# Reading an arginine-rich face: a minibinder against L-rhamnose mutarotase

## The chemical problem

The target is L-rhamnose mutarotase from Eubacteriales, an enzyme that interconverts the two ring forms of the sugar L-rhamnose. The site chosen for binding is crowded with arginines, so a binder must offer negative charge without scattering it near the few acidic residues. Tryptophans between the arginines invite flat, greasy contacts, and an exposed strand offers its backbone for pairing. Nothing here was measured at the bench: structures and binding effects alike are computational predictions.

Target sequence: MIRNSFAWRLKPGMREAFGRILRENWEAISAHLAICEFHNFSVWNAEDLLFGYFETDYDLAELKESRKEPFREWNRKLSDCIDWISEPWKAMRLMYQDFGIVRSEKDLIRHRVFMTRLKPGMEEEYKRRHDALIEARGGKITPGPDSNFSIWYAGGYIFGYDEIDTTMERDRTQADIDADIAWETRMFEIMDWITNDVDWISGEVHAPVRLICQRR

Starting binder, 89 residues: MREFEILRGFFITLGGVRYRSALYREDGRYYVLTEDEDDENVLTVIEFDNEDDAVEFVDDDDNIDEPIDPDDEELREMVERYLRDNEYR

Predicted complex (target, then binder):
């Protein structure tokens, strides 16, 4: 399984126009996602950002040009509403992974999608801090509710995609809470949050992320 | 649970597949959520600048089969599931 991601920015004043074009074309695009065997497809919105995620059993470089054309037609219809943040047909840079035990039964998961704005020049520091977490685990897979977790980067933005196994969710201990506060306090040095994930720590108020379209 | 108010509900048939659609308001914003009846795949969620634009969108949709009572339990449950899936914890 190969994980793929992309990102767009909504142009000012174009949110409703984007939604109408998406709705008018979604059935056709959704059918074409199936033809191309794009699995677990979703698009998420916070502020003017749109983050897309999907999975394939092949490298996108192998996709035939004739199969790309319906997606190009869709992009042409959206061209007045969005700008690309990421490079078309190429996954964004992977900054972190903790795939765990991926749950195939998607009705047993909930999503946690998040977005942040990295301060200029902090890409390598962000990755270094997350690589240190991977190294500290020593290659061990510890069972936990996080499944299929990846973090991506493009254009100064961080996009997180996580599937939470609801059958494994447990109340956080005080130690868990303290560790989260310590980690996120350090992360404030290099990024500003867009989504509301750490509002309980920072005291800021952000809107929640929203699922815009999905085909499982 | 995030607070929301369902203003309109509809069944919609597209390509022989039946969907449930809710126009709802949350935190001063207006949304049309459309979801297939069986698989809970989200067809689209559209955000509108105001209620009038959202109502116009729904009223202009030629695919609407019939209205659903805004108090319908399955319609409310659809919106609740959608919001719960996106809820931070």

In the starting model, the binder's strand 4 (L43 to F48) runs between two parts of the target: the strand around I212 and the helices carrying R15, R23 and W26. Binder E47 forms a salt bridge with target R15, E26 does the same with R210, and D61 with R23. Binder F57, on helix 1, covers R20 and R23, while Y82, D85 and Y88 hold the far side.

## Strand 4 and helix 1 beside the target's helices

The first candidate carries L43K + R84Y. Binder L43, on strand 4, lies against target W26 and hydrogen-bonds to it through its backbone; R84, on helix 2, only grazes R110. The way I see it, this pair is a predicted non-event for binding, and the running best stays as it was. K43 now rests on L211 and pairs backbone to backbone with Q214, while Y84 lies over R110. These new contacts plausibly offset the lost hold on W26.

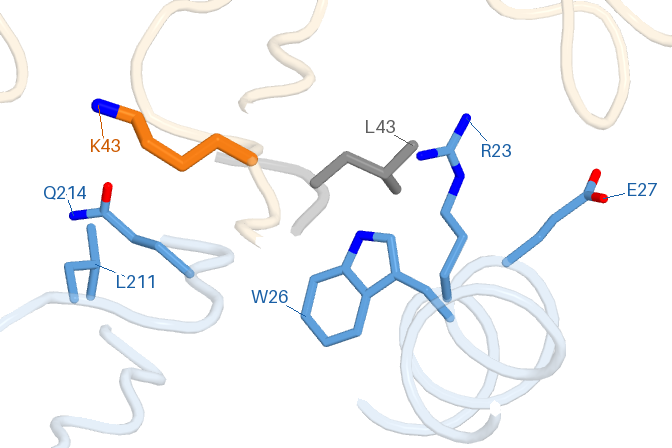
Close-up of L43K, with the old side chain in gray, the new one in orange and target residues including W26, L211 and Q214 in blue. Only one of the repeated predictions is pictured each time, with dashes for its possible hydrogen bonds; a bond that most other predictions lack is treated as absent in the text.

The next candidate is F57W. Binder F57 sits on helix 1 and covers target R20 and R23. In this model, the change appears to leave the binder no better or worse at binding the target, so F57 stays. W57 covers the same two arginines. One aromatic ring probably does the job of the other here, even though D85 loses its side-chain contacts with H111.

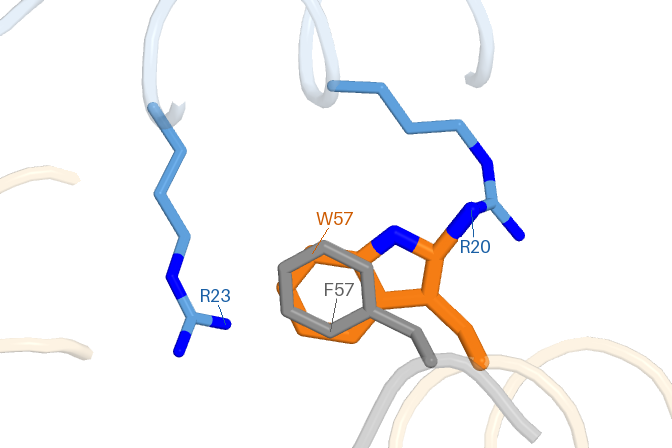
Close-up of F57W beside target R20 and R23.

L43F + D49E returns to strand 4 and the loop after it. L43 touches W26 as before, and D49 sits uncomfortably near target E16, acid beside acid. The pair is predicted to bind the target about as well, and neither change is kept. F43 rests on L211 and Q214 and pairs with the Q214 backbone, while E49 has no lasting contact. Elsewhere, I12 gains R23 but D85 loses its backbone pairing with H111, so gains and losses may simply cancel.

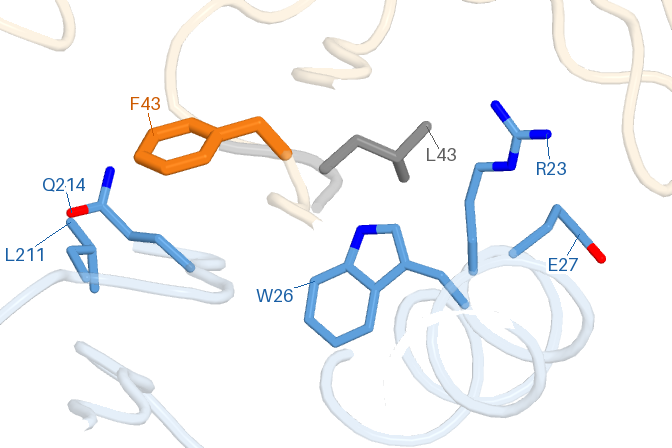
Close-up of L43F near target W26, L211 and Q214.

## The loop at N86 and the strand at T34

N86I changes a binder loop residue that has only slight contact with target W44 and V209. The predicted affinity of this candidate, set against the running best, comes out even, and N86 remains. I86 does gain contact with W44 and R210. The contacts alone don't explain why this added greasy surface brings no predicted benefit.

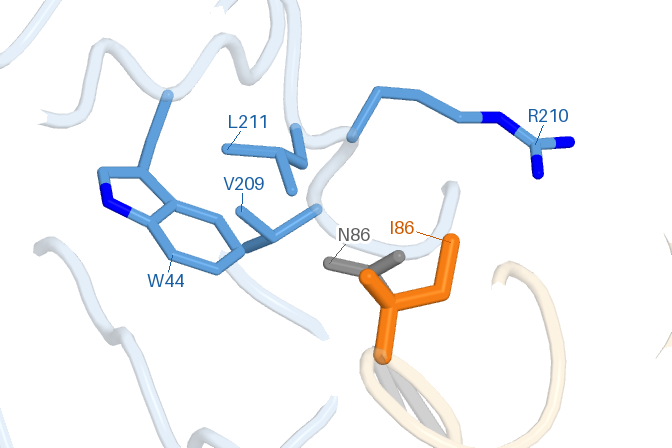
Close-up of N86I near target W44, V209, R210 and L211.

T34W places the largest side chain on strand 3, where binder T34 just reaches target R23. The way I see it, this is another predicted non-event for binding, and T34 stays. W34 lies squarely against R23. That arginine is already contacted by several binder residues, so the extra cover may be redundant.

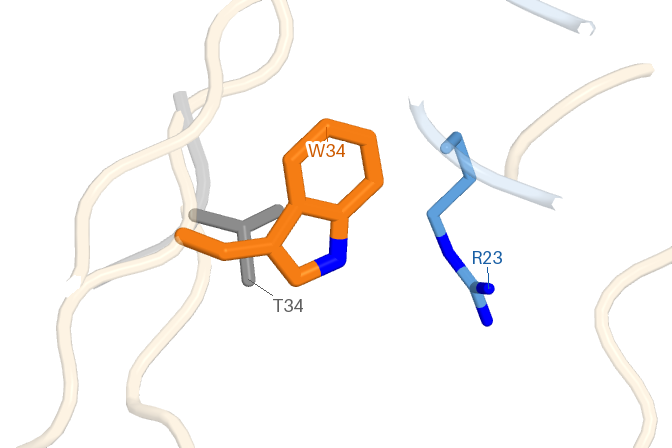
Close-up of T34W beside target R23.

## Strand 4 over R15, E16 and G19

I46S + L83Q touches strand 4 and helix 2. Binder I46 fills the space over target G19 and R23; L83 makes only marginal contact with R210. In this model, the pair appears to leave the binder worse at binding the target, and it is dropped. S46 hydrogen-bonds through its side chain to the backbone of G19 but no longer reaches R23, and Q83 has no steady partner. The likeliest reason is lost greasy bulk, though the two changes can't be separated.

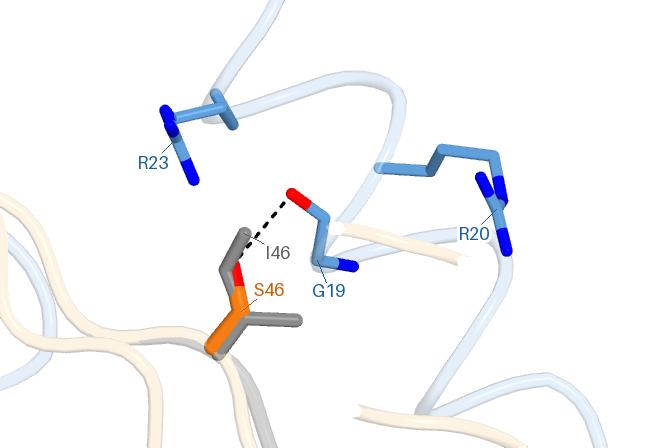
Close-up of I46S near target G19, R20 and R23.

L43Y + Y88V pairs strand 4 with the loop near the binder's C-terminus. L43 holds W26, and Y88 lies against target D197 and W200. This candidate is predicted to bind the target worse, and the running best is unchanged. Y43 rests on L211 and Q214 and adds a side-chain hydrogen bond to Q214, whereas V88 has just a light contact with V209. Losing the aromatic ring beside W200 is a reasonable suspect, but no candidate tests Y88V alone.

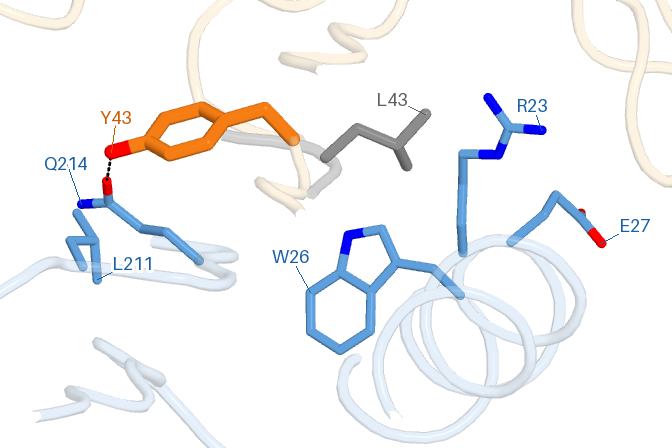
Close-up of L43Y near target W26, L211 and Q214.

E47K + F48Y alters two neighbors on strand 4. Binder E47 forms a salt bridge with target R15, and F48 rests on E16. The predicted affinity of this candidate, set against the running best, comes out far behind, and both changes are discarded. K47 still lies along R15, but now as positive against positive; Y48 keeps its contact with E16, and neighboring I46 loses R23. The reversed charge probably contributes much of the damage, although the pairing leaves F48Y's share unknown.

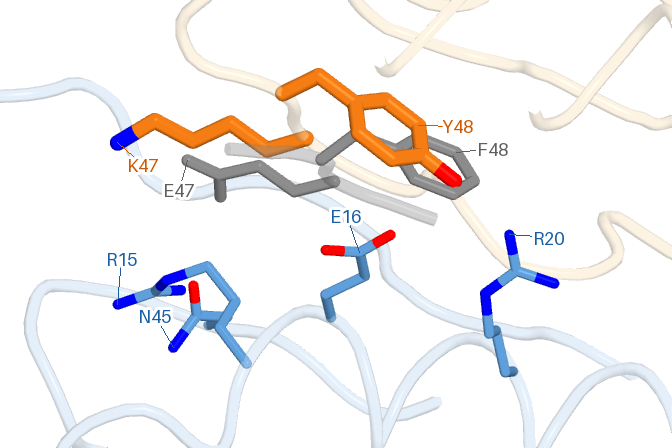
Close-up of E47K and F48Y near target R15, E16, R20 and N45.

## Strand 3 at R210 and strand 1 near R23

Y31F removes a single hydroxyl from strand 3. Binder Y31 lies against target R210 and hydrogen-bonds to it. The way I see it, this change is a predicted gain for binding, and Y31F is carried forward. F31 keeps the ring against R210 without the hydrogen bond, while D49 gains a backbone hydrogen bond to E16 and L43 reaches Q214. Perhaps burying the hydroxyl costs more than its hydrogen bond returns.

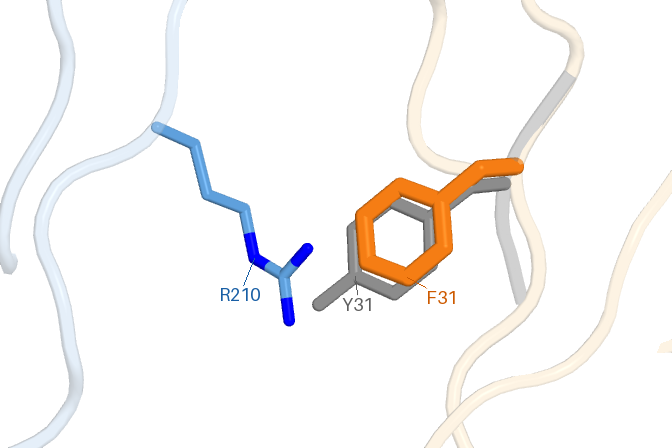
Close-up of Y31F beside target R210.

I12V, tested on that new running best, trims a strand 1 residue that only skims target R23. In this model, the change appears to leave the binder no better or worse at binding the target, and I12 stays. V12 skims R23 in the same way, though backbone hydrogen bonds from G15 to E27 and from N41 to R216 disappear. A small trim at a marginal contact would be expected to matter little.

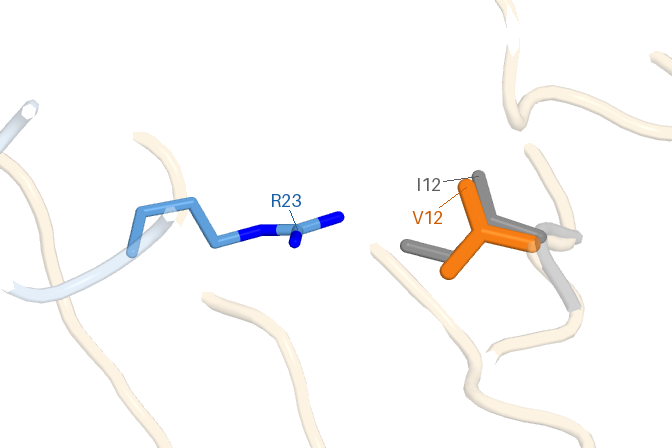
Close-up of I12V near target R23.

## Acidic residues at E16 and H111

D53E + D85N changes two acids at opposite ends of the interface. Binder D53, on helix 1, rests against target E16 despite their shared negative charge; D85, in a loop, binds H111 through both backbone and side chain. The pair is predicted to bind the target about as well, and neither change is adopted. E53 stays near E16 but forms a salt bridge with R20, while N85 keeps only the backbone pairing with H111 and leans on R110. The new salt bridge may compensate for the lost side-chain contacts.

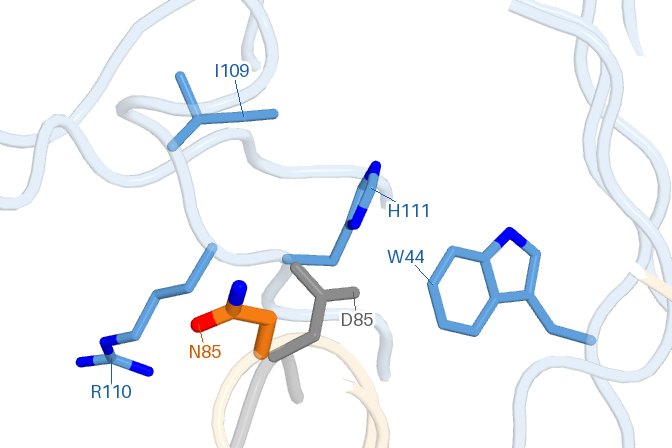
Close-up of D85N near target W44, I109, R110 and H111.

## The center of strand 4

T44F + V45L enlarges two adjacent side chains. In the running best, binder T44 touches target W26, and V45 pairs backbone to backbone with I212. The predicted affinity of this candidate, set against the running best, comes out ahead, and both changes join Y31F. F44 now covers R23, W26 and C213; L45 keeps the I212 pairing and rests on both I212 and R210. Nearby, Y19 gains contact with W26, including a hydrogen bond. Larger greasy surfaces are the probable reason, but credit belongs to the pair.

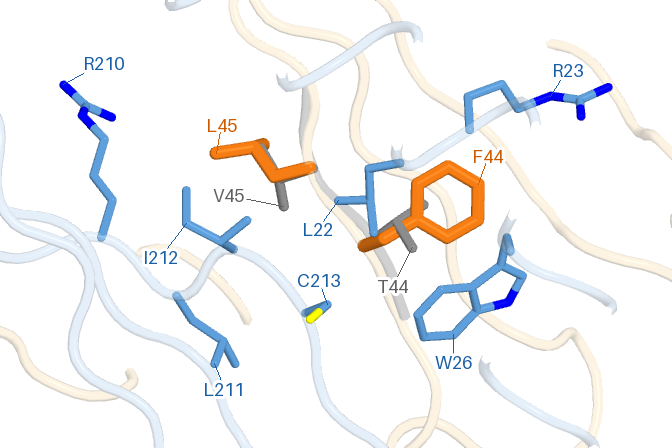
Close-up of T44F and V45L near target R23, W26, R210, I212 and C213.

E47H revisits the salt bridge between binder E47 and target R15. The way I see it, the change is a predicted non-event for binding, and E47 is retained. H47 still touches R15 and hydrogen-bonds to it, while binder D49 forms a new salt bridge with the same arginine. That nearby acid may make up for the charge lost at position 47.

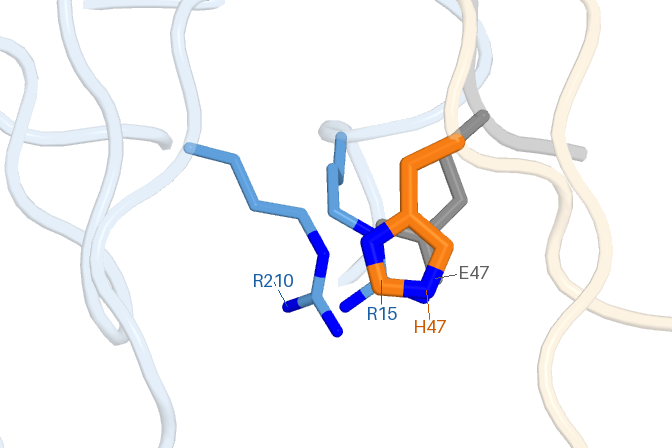
Close-up of E47H near target R15 and R210.

## Aromatic cover and the C-terminal end

F44Q + F57Q replaces two rings with polar chains. Binder F44 covers target R23, W26 and C213, and F57 covers R20 and R23. In this model, the pair appears to leave the binder worse at binding the target, and both rings stay. Q44 holds only R23, Q57 hardly meets either arginine, and Y19 loses W26. Reduced aromatic cover fits the result, but the two positions share the blame.

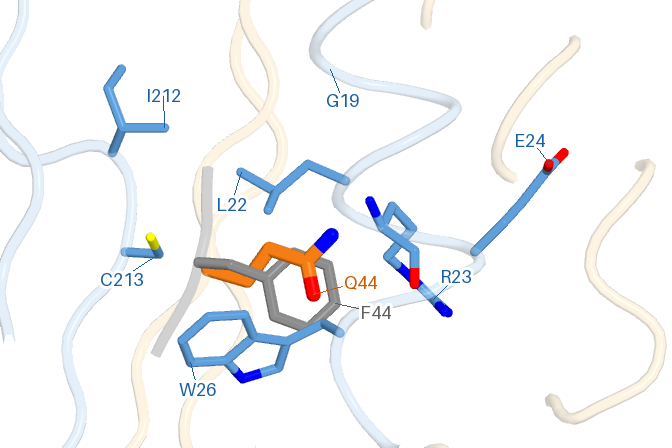
Close-up of F44Q near target R23, W26, I212 and C213.

R89H alters the binder's last residue, which forms a salt bridge with target E169 while crowding R110, positive beside positive. The candidate is predicted to bind the target about as well, and R89 stays. H89 keeps contact with R110 but loses E169. Relief from the crowded charges may balance the missing salt bridge.

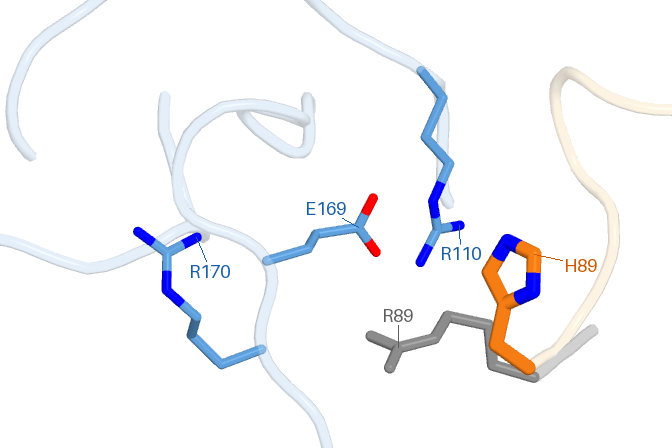
Close-up of R89H near target R110, E169 and R170.

L43V + L45I reshapes two greasy side chains on strand 4. Binder L43 touches target L211, C213 and Q214, L45 touches R210 and I212, and both pair through their backbones. The predicted affinity of this candidate, set against the running best, comes out even, and neither change is carried forward. V43 keeps L211, I45 keeps I212, and both backbone pairings survive. Similar greasy character probably explains the tie.

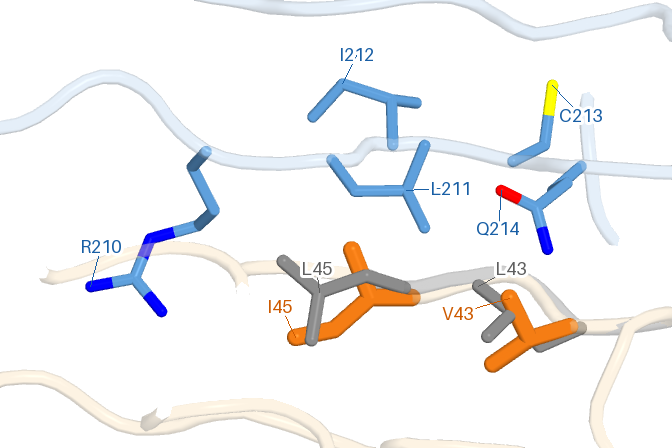
Close-up of L43V and L45I near target R210, L211, I212, C213 and Q214.

## The resulting design

The overall best is the starting binder with Y31F + T44F + V45L, and it is predicted to bind better than the start.

Final design: MREFEILRGFFITLGGVRYRSALYREDGRYFVLTEDEDDENVLFLIEFDNEDDAVEFVDDDDNIDEPIDPDDEELREMVERYLRDNEYR

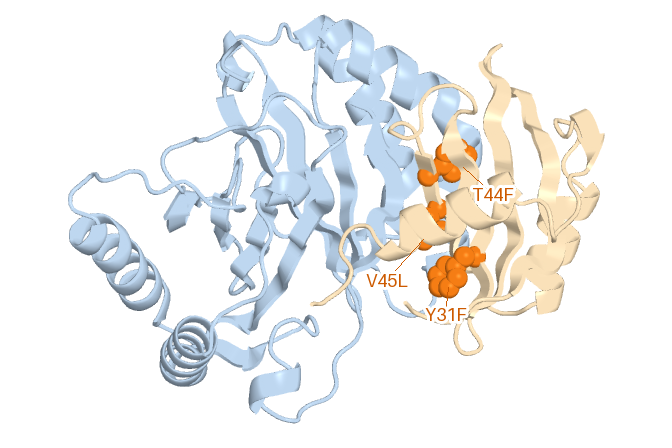
The whole final complex, with the target in pale blue, the binder in pale orange and the side chains that differ from the start as orange spheres.

## What this target wants from a binder

The predictions favor a strand that pairs with the target's backbone at I212 and Q214 while presenting greasy side chains. At position 44, a phenylalanine over R23 and W26 looks useful, though it was gained and lost only alongside other changes. Position 45 suits leucine, with isoleucine apparently tolerated. Position 43 is forgiving, and position 46 seems to want greasy bulk, with doubt because L83 changed too.

Against R210, phenylalanine at position 31 is the clearest preference, since that change was tested alone. Position 57 accepts either phenylalanine or tryptophan over R20 and R23; glutamine looks poor, but was tried only with F44Q. Tyrosine at position 88, beside W200, is probably worth keeping.

Facing R15, position 47 favors glutamate, tolerates histidine, and should probably avoid lysine. More broadly, the predictions advise against trading aromatic or greasy cover for small or polar side chains at the center. They also suggest that adding bulk at the edges, as at positions 34 and 86, brings little.